# Mutations in a minibinder against TonB

The target is the energy transducer TonB from Pseudomonadota.

Target sequence: MRIPAKSLFRGWCRLALAVALTGAAGTAFALERAHLVQPADLSKWWLVSSTGDPKMPSYGKGLTTPTCVAVSYRIERGGATSQIKLEKVVPDGDLGAVAIEIVKGLRYTAAQQNIGKDPVYTYVVLPFNAPDVNKGPGAAAEKQRLLDPCKIDDFKLPPA

Starting binder sequence: DIKEIAKKIYKKLMKKTGGDPKKVIELFKKILKEILKNASAEDLLEAYIKGVNIFLFIQIFAKEDEKKRKQ

Backbone model:
């Protein structure tokens, strides 16, 4: 059994160090939070300015099936995308991977209202093999029915 | 519809490239990139998704033609 004056002194230094590190870390995480933005409101915050190069598979499950894909992502202060996550693919198939590559290649510029270039967290619903809405209101309604399963009703910020 | 549009584009590009499916893929990428450069910010994502849908079919047609030529 040790009765060290050094042990009491070291305990005191550890407490001071732990408090300082905890406070700094908590403050830093709070400053990096993104605004939660619904798809319909995204243009108030960020506008698509460019796309990536298309790199698409020539084989896979369901590539020609009418499909919706929901992809969530963060738009960084510089306009690049990050935290890209596949949320829904309806019906199931390999078009989810195509949608991820689309979102990964997107670049944004801040909308006029977004003076601070604040990062946002949002999602997009991508239609694949959808009917041409120019064929009239029946086609538009069919496209909407294709997209409805990919709507995220309880869209939330990702866990820290 | 998208498959029919893609088939018409594929045939045109095969004629322009002397029947080379790999050159068709590269030429379509260049054409799509130029179209997207001129799109408004409001239309850009929708135009890109339409272009990707067409490209998926073009790649399928190109792979089928490459397999037939090697048989």
């Amino acid at each position: 059994m040790r009765i060290p004056a050094k042990s009491l002194f070291r305990g005191w230094c550890r407490l001071a160090l732990a408090v300082a590190l905890t406070g700094a870390a908590g403050t830093a995480f709070a400053l990096e939070r993104a605004h939660l933005v619904q798809p319909a409101d995204l243009s108030k915050w960020w506008l698509v300015s460019s796309t990536g190069d298309p790199k698409m598979p020539s084989y896979g499950k369901g590539l020609t099936t009418p499909t919706c894909v929901a992809v969530s992502y963060r738009i960084e202060r510089g306009g690049a995308t990050s935290q890209i996550k596949l949320e829904k693919v309806v019906p199931d198939g390999d078009l989810g991977a195509v949608a991820i590559e689309i979102v990964k290649g997107l670049r944004y510029t801040a909308a006029q209202q977004n003076i601070g270039k604040d990062p946002v967290y949002t999602y997009v619903v991508l239609p694949f093999n959808a009917p041409d809405v120019n064929k009239g209101p029946g086609a538009a309604a069919e496209k909407q029915r294709l997209l409805d399963p990919c709507k995220i009703d309880d869209f939330k910020l990702p866990p820290a | 519809d998208i498959k029919e549009i893609a088939k018409k584009i594929y045939k045109k590009l095969m004629k322009k490239t002397g029947g080379d499916p790999k050159k068709v893929i590269e030429l379509f990428k260049k054409i799509l990139k130029e179209i997207l450069k001129n799109a408004s910010a409001e239309d850009l994502l929708e135009a890109y998704i339409k272009g990707v849908n067409i490209f998926l079919f073009i790649q399928i047609f190109a792979k089928e033609d490459e397999k037939k030529r090697k048989q």

All structures and outcomes here are computed, not measured, with each effect judged by comparing predicted interfaces.

## The binder's second and third helices

What does Glu46→Lys, a charge reversal in the binder's third helix, do to the starting design?

Prediction: Binding is computed to stay about the same. Glu46 only grazes target Lys143, and the new lysine has no lasting partner, which suggests that the original pairing of opposite charges contributes little. Binder Leu36 also loses contact with target Thr51. The starting design remains the current lead.

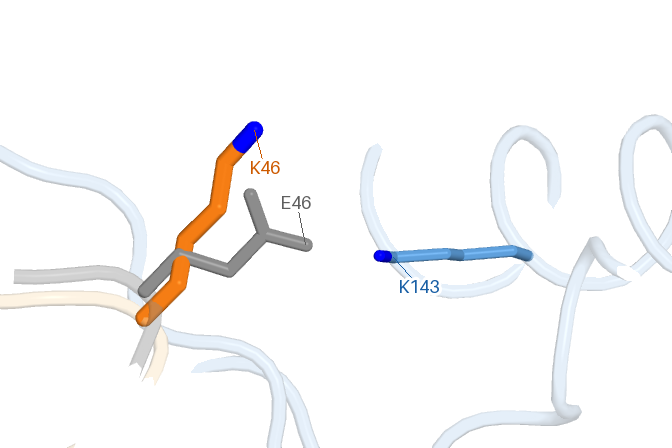
Glu46→Lys, with the old side chain in gray, the new one in orange and target Lys143 in blue. The close-ups each come from a single predicted structure, whose polar contacts are dashed; the text goes by what most predictions agree on, which may be fewer bonds.

How does Asn53→Leu, further along the same helix, fare?

Prediction: The mutant comes out level with the current lead. Asn53 rests against target Phe128 and hydrogen-bonds to the backbone of target Asn129. Leucine keeps the Phe128 contact, but its side chain cannot form hydrogen bonds. Binder Gln59 loses its bonds to the target backbone too. New packing by other binder residues against target Leu63, Thr64 and Phe128 may compensate. Asn53 stays.

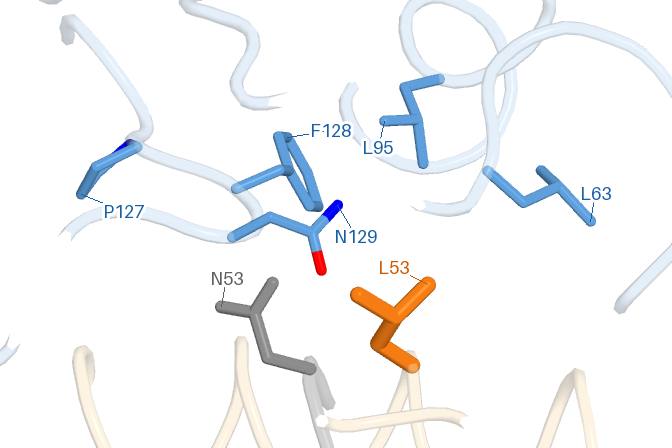
Asn53→Leu with target Leu63, Leu95, Pro127, Phe128 and Asn129.

What follows from Lys33→Arg in the binder's second helix?

Prediction: The computed effect is neutral. Both side chains are long and positively charged, and each forms a salt bridge with target Asp53, so either seems to serve. The current lead keeps its lysine.

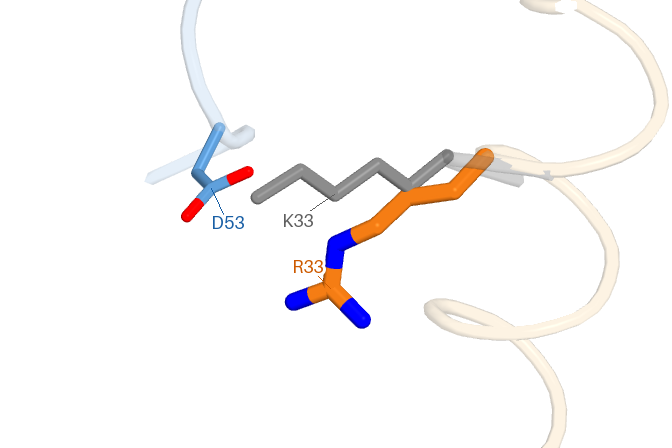
Lys33→Arg with target Asp53.

What happens with Asn53→Thr in the binder's third helix?

Prediction: This mutant is predicted to bind more weakly. Threonine lies against target Asn129 but gives up both the hydrogen bond to that residue's backbone and the packing with target Phe128. Leucine kept Phe128 and was tolerated in this same design, so the short, branched threonine may suffer from failing to reach the aromatic residue. The mutation is dropped.

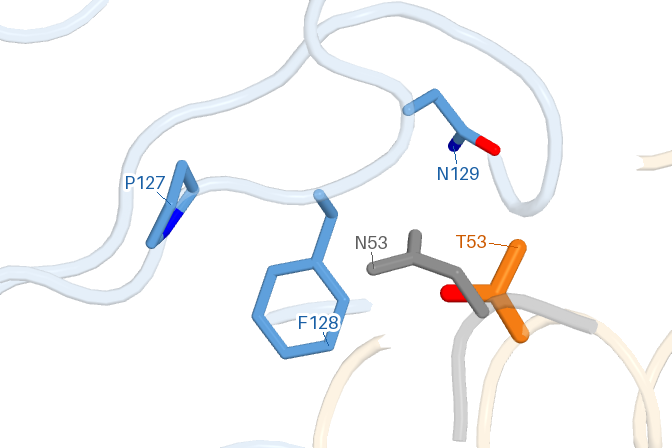
Asn53→Thr with target Pro127, Phe128 and Asn129.

## The target strand around Val48

How does Leu44→Ile, early in the binder's third helix, affect the design?

Prediction: The result is a predicted gain. Leu44 lies along target Val48, Ser49 and Ser50 and the adjoining loop residue Thr51. Isoleucine, equally hydrophobic but branched nearer the backbone, retains all of these except Ser49.

Further along the helix, binder Ile49, Asn53 and Leu56 pick up packing with target Phe128, Asn129 and Leu63, respectively. Other contacts disappear, including the hydrogen bond from binder Tyr48 to the backbone of target Gly52. The benefit may therefore come from how the whole helix settles. This mutant becomes the current lead.

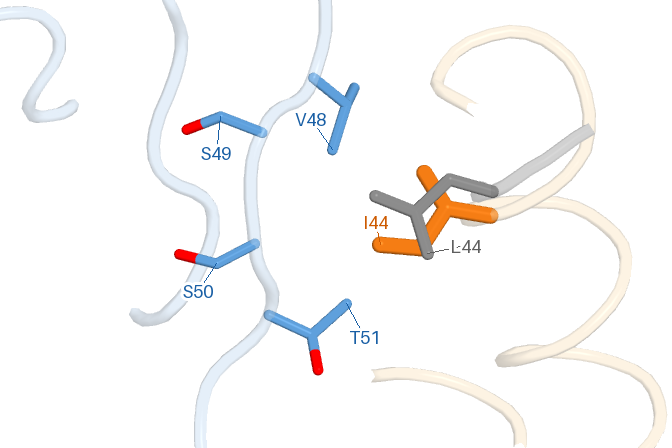
Leu44→Ile with target Val48, Ser49, Ser50 and Thr51.

## The edge near target Lys135

What is the effect of Asp1→Ser at the binder's amino terminus?

Prediction: Modelled binding is essentially unchanged. Aspartate and serine both just brush target Lys135, so the negative charge appears to add little. The mutation is not carried forward.

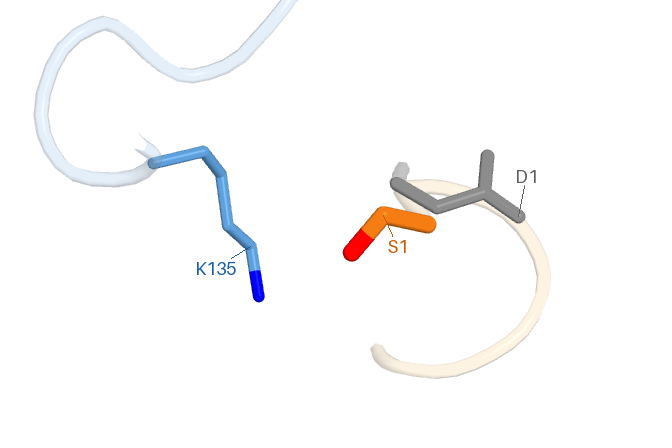
Asp1→Ser with target Lys135.

How does Glu4→Phe in the binder's first helix compare?

Prediction: There is no appreciable predicted gain or loss. Neither side chain stays in contact with the target. An aromatic ring generally needs a surface to lie against to aid binding, and it seems to find none here. Glu4 is retained.

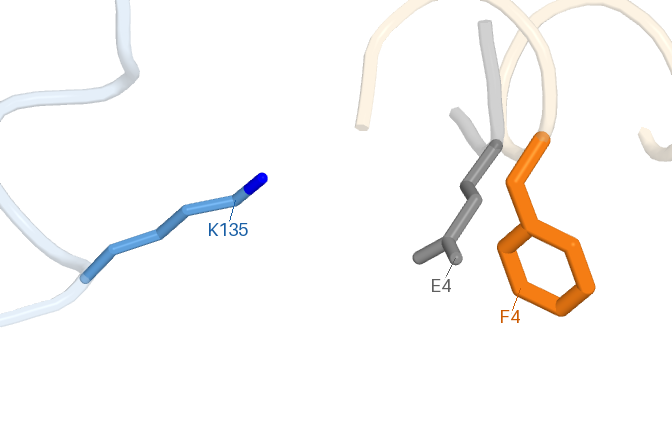
Glu4→Phe with target Lys135.

## The middle of the binder's third helix

What does Asn53→Leu do now that the binder carries Ile44?

Prediction: This time it is computed to be unfavorable. In the current lead, Asn53 sits against target Phe128 and Asn129, whereas leucine holds only Phe128. Binder Tyr48 and Val52 recover some contacts, but binder Leu32 and Phe55 part from target Pro54 and Met56, and binder Gln59 loses its hydrogen bond to the backbone of target Pro57.

Some of the packing that accompanied this mutation earlier is already present with Ile44, so there may be less left to offset the loss of Asn129. A mutation tolerated in one sequence can be costly in a close relative. Asn53 is kept.

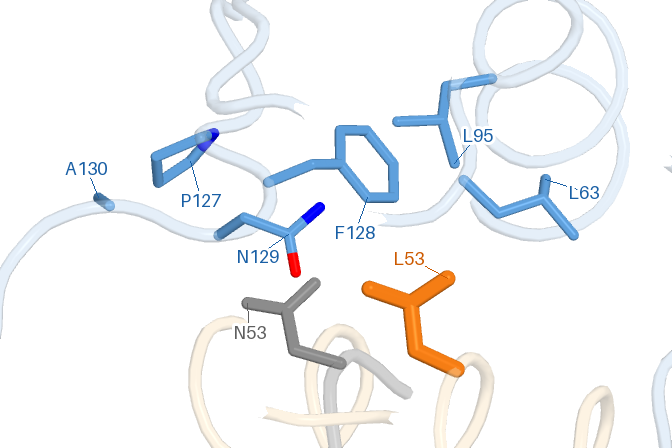
Asn53→Leu with target Leu63, Leu95, Pro127, Phe128, Asn129 and Ala130.

What comes of Leu56→Trp, one turn further along?

Prediction: The mutant comes out behind in the prediction. Leu56 nestles against target loop residues Pro57 and Leu63. Tryptophan keeps Leu63 and reaches target Met56 and Leu95, but leaves Pro57. Meanwhile, binder Ile44 loses target Ser50 and Thr51, and binder Phe55 loses target Met56. The bulky ring may displace the helix, at a cost that new polar contacts from binder Glu46 and Tyr48 do not repay. Leu56 stays.

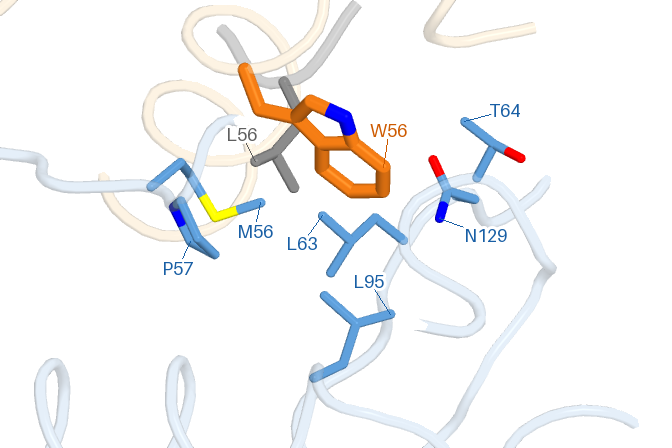
Leu56→Trp with target Met56, Pro57, Leu63, Thr64, Leu95 and Asn129.

What comes of Phe57→Leu at the neighboring binder position?

Prediction: This mutant is predicted to bind more tightly. Both side chains lean on target loop residue Thr64, so that contact alone does not explain the difference. Elsewhere, binder Ile2 meets target Asn129, binder Leu36 returns to target Thr51, and binder Tyr48 regains its hydrogen bond to the backbone of target Gly52. Losses include the salt bridge between binder Lys33 and target Asp53. The smaller leucine perhaps lets the surfaces fit together more easily. Leu57 joins Ile44 in the current lead.

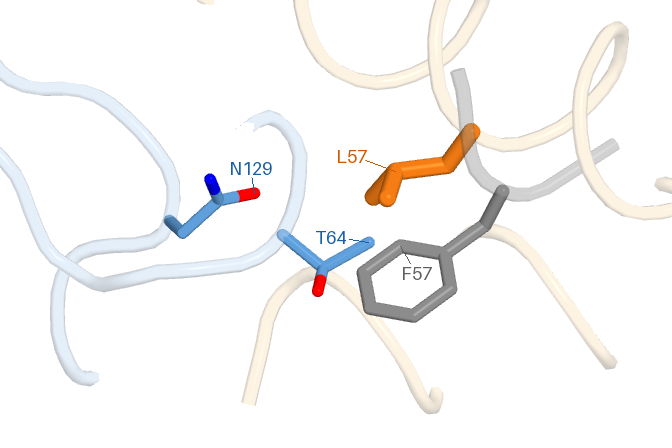
Phe57→Leu with target Thr64 and Asn129.

## The binder's amino terminus

How does Asp1→Ser fare in a binder with both Ile44 and Leu57?

Prediction: The computed effect is again neutral. Either residue makes only glancing contact with target Asp132 and Lys135, consistent with a position where charge matters little. The current lead is unchanged.

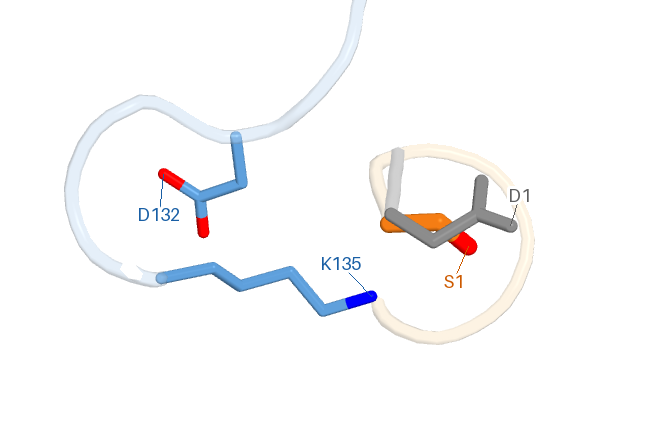
Asp1→Ser with target Asp132 and Lys135.

And what of Asp1→Ile at the same position?

Prediction: The predicted effect is negative. Isoleucine skims target Ala130, Pro131 and Asp132 without packing firmly. Further away, binder Leu56 trades target Leu63 for Met56 and Val98, binder Ile60 also leaves Leu63, and binder Gln59 loses its hydrogen bond to the backbone of target Met56. Since serine is tolerated, the missing charge is an unlikely cause. A hydrophobic terminus may instead alter how the binder sits. Asp1 remains.

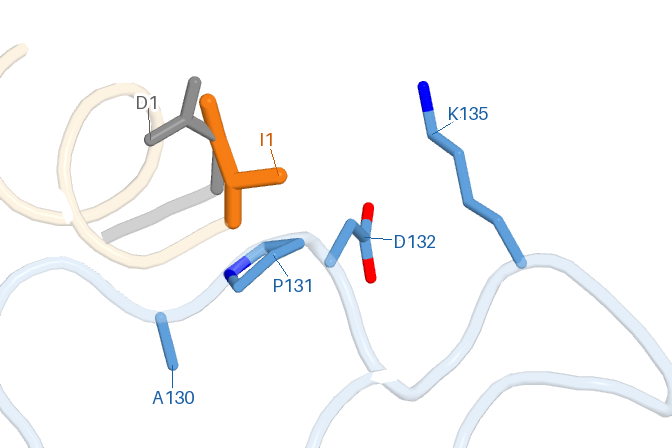
Asp1→Ile with target Ala130, Pro131, Asp132 and Lys135.

## Along the third helix and the target loop around Ser58

What does Lys67→Glu do near the far end of the binder's third helix?

Prediction: Binding is expected to be much the same. Neither lysine nor glutamate has a persistent target partner, so the reversed charge probably lies too far from the interface to count. The mutation is set aside.

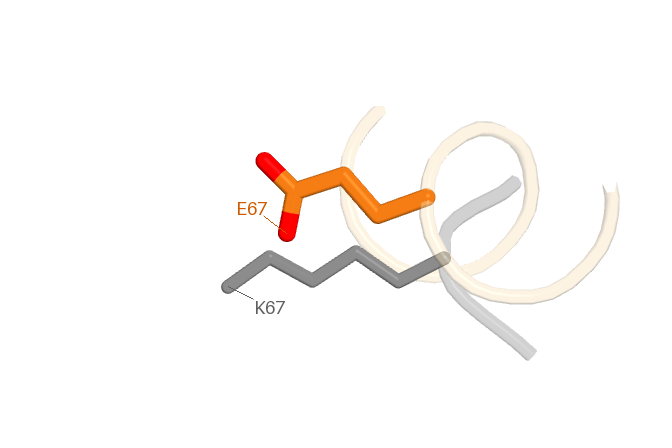
Lys67→Glu, with no target residue near enough to be drawn.

What about Lys63→Glu, the same reversal one turn earlier?

Prediction: The mutant and the current lead are roughly tied in the prediction. Both side chains rest against target Ser58. That partner is uncharged, which may explain why either sign is acceptable. Lys63 is kept.

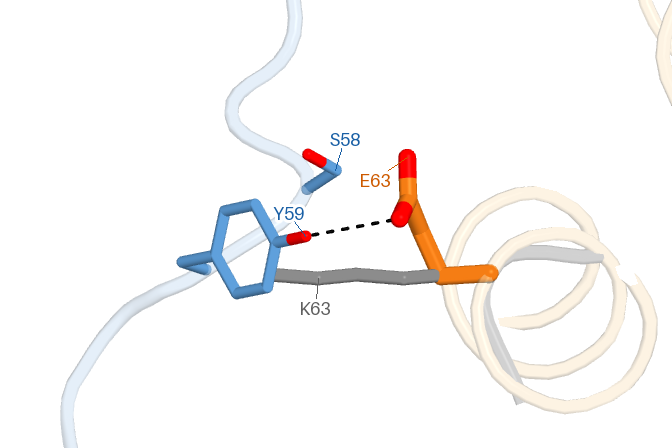
Lys63→Glu with target Ser58 and Tyr59.

How does the binder respond to Gln59→Ile, another turn back?

Prediction: The mutation is computed to be favorable. Gln59 hydrogen-bonds to the backbone of target Met56 and Pro57. Isoleucine gives up those bonds and packs against target Met56 and Ser58. Binder Leu56 also gains contact with Met56, and binder Lys63 forms a hydrogen bond to Ser58.

Interface hydrogen bonds partly just replace bonds to water, so nonpolar packing around the methionine may be worth more than the polar contacts it displaces. Ile59 enters the current lead.

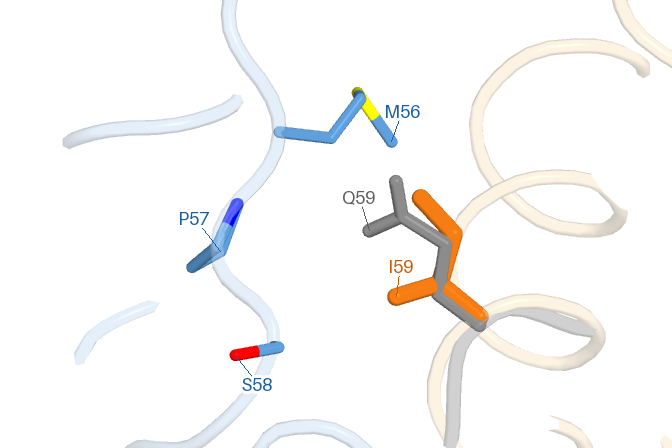
Gln59→Ile with target Met56, Pro57 and Ser58.

## The target strand around Leu126

What is the effect of Ile49→Thr in the binder's third helix?

Prediction: Modelled binding hardly moves. Like isoleucine, threonine touches target Leu126, perhaps because it keeps a similar branched shape and a methyl group. The hydrogen bond from binder Lys63 to target Ser58 disappears without evident cost. Ile49 stays.

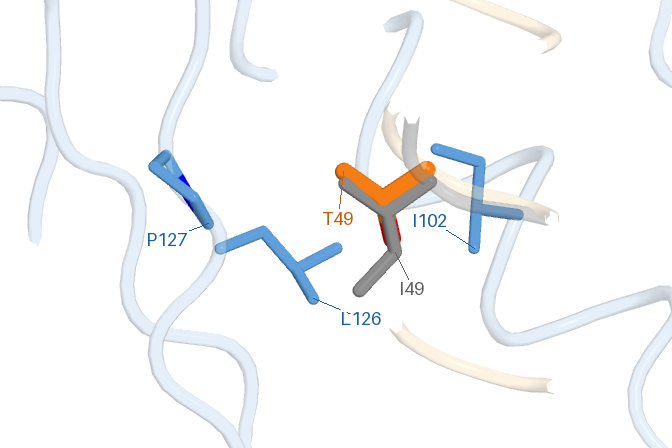
Ile49→Thr with target Ile102, Leu126 and Pro127.

## The whole interface

The best design overall carries Leu44→Ile, Phe57→Leu and Gln59→Ile. It comes out far ahead of the starting design in the prediction, and its interface is modelled with confidence.

Final binder sequence: DIKEIAKKIYKKLMKKTGGDPKKVIELFKKILKEILKNASAEDILEAYIKGVNIFLLIIIFAKEDEKKRKQ

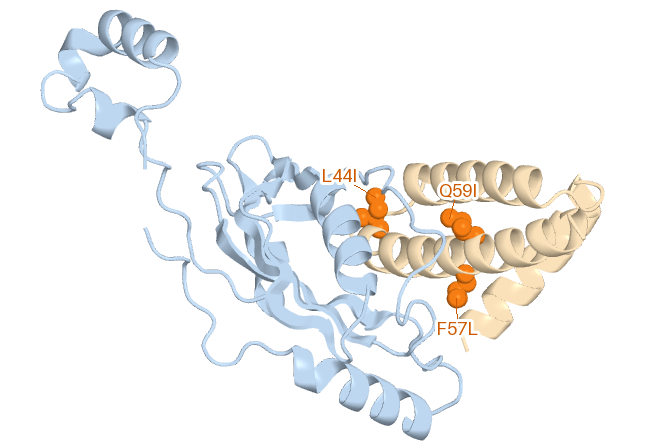
The final complex, with the target in pale blue, the binder in pale orange and the side chains that differ from the start as orange spheres.

Against TonB, the predictions favor a binder whose third helix presents a mostly hydrophobic face. Medium-sized aliphatic side chains suit several of its positions: Ile44 against target Val48 and Thr51, Leu56 against target Met56, Pro57 and Leu63, Leu57 against target Thr64, and Ile59 against target Met56 and Ser58. Binder Leu45, Tyr48, Val52, Phe55 and Ile60 extend this face, though no mutant tests their preferences.

Polar contacts complement the packing. Binder position 53 is best left as asparagine, which both touches target Phe128 and hydrogen-bonds to target Asn129. Binder Tyr48 bonds to the backbone of target Gly52, while binder Lys29 and Lys33 pair with target Asp53. Arginine is tolerated at binder position 33, as is threonine at 49, and the mutations tried at 4, 46, 63 and 67 make little predicted difference.

In the binder, the predictions argue against bulky tryptophan at position 56, hydrophobic isoleucine at position 1, and threonine or, once Ile44 is present, leucine at position 53.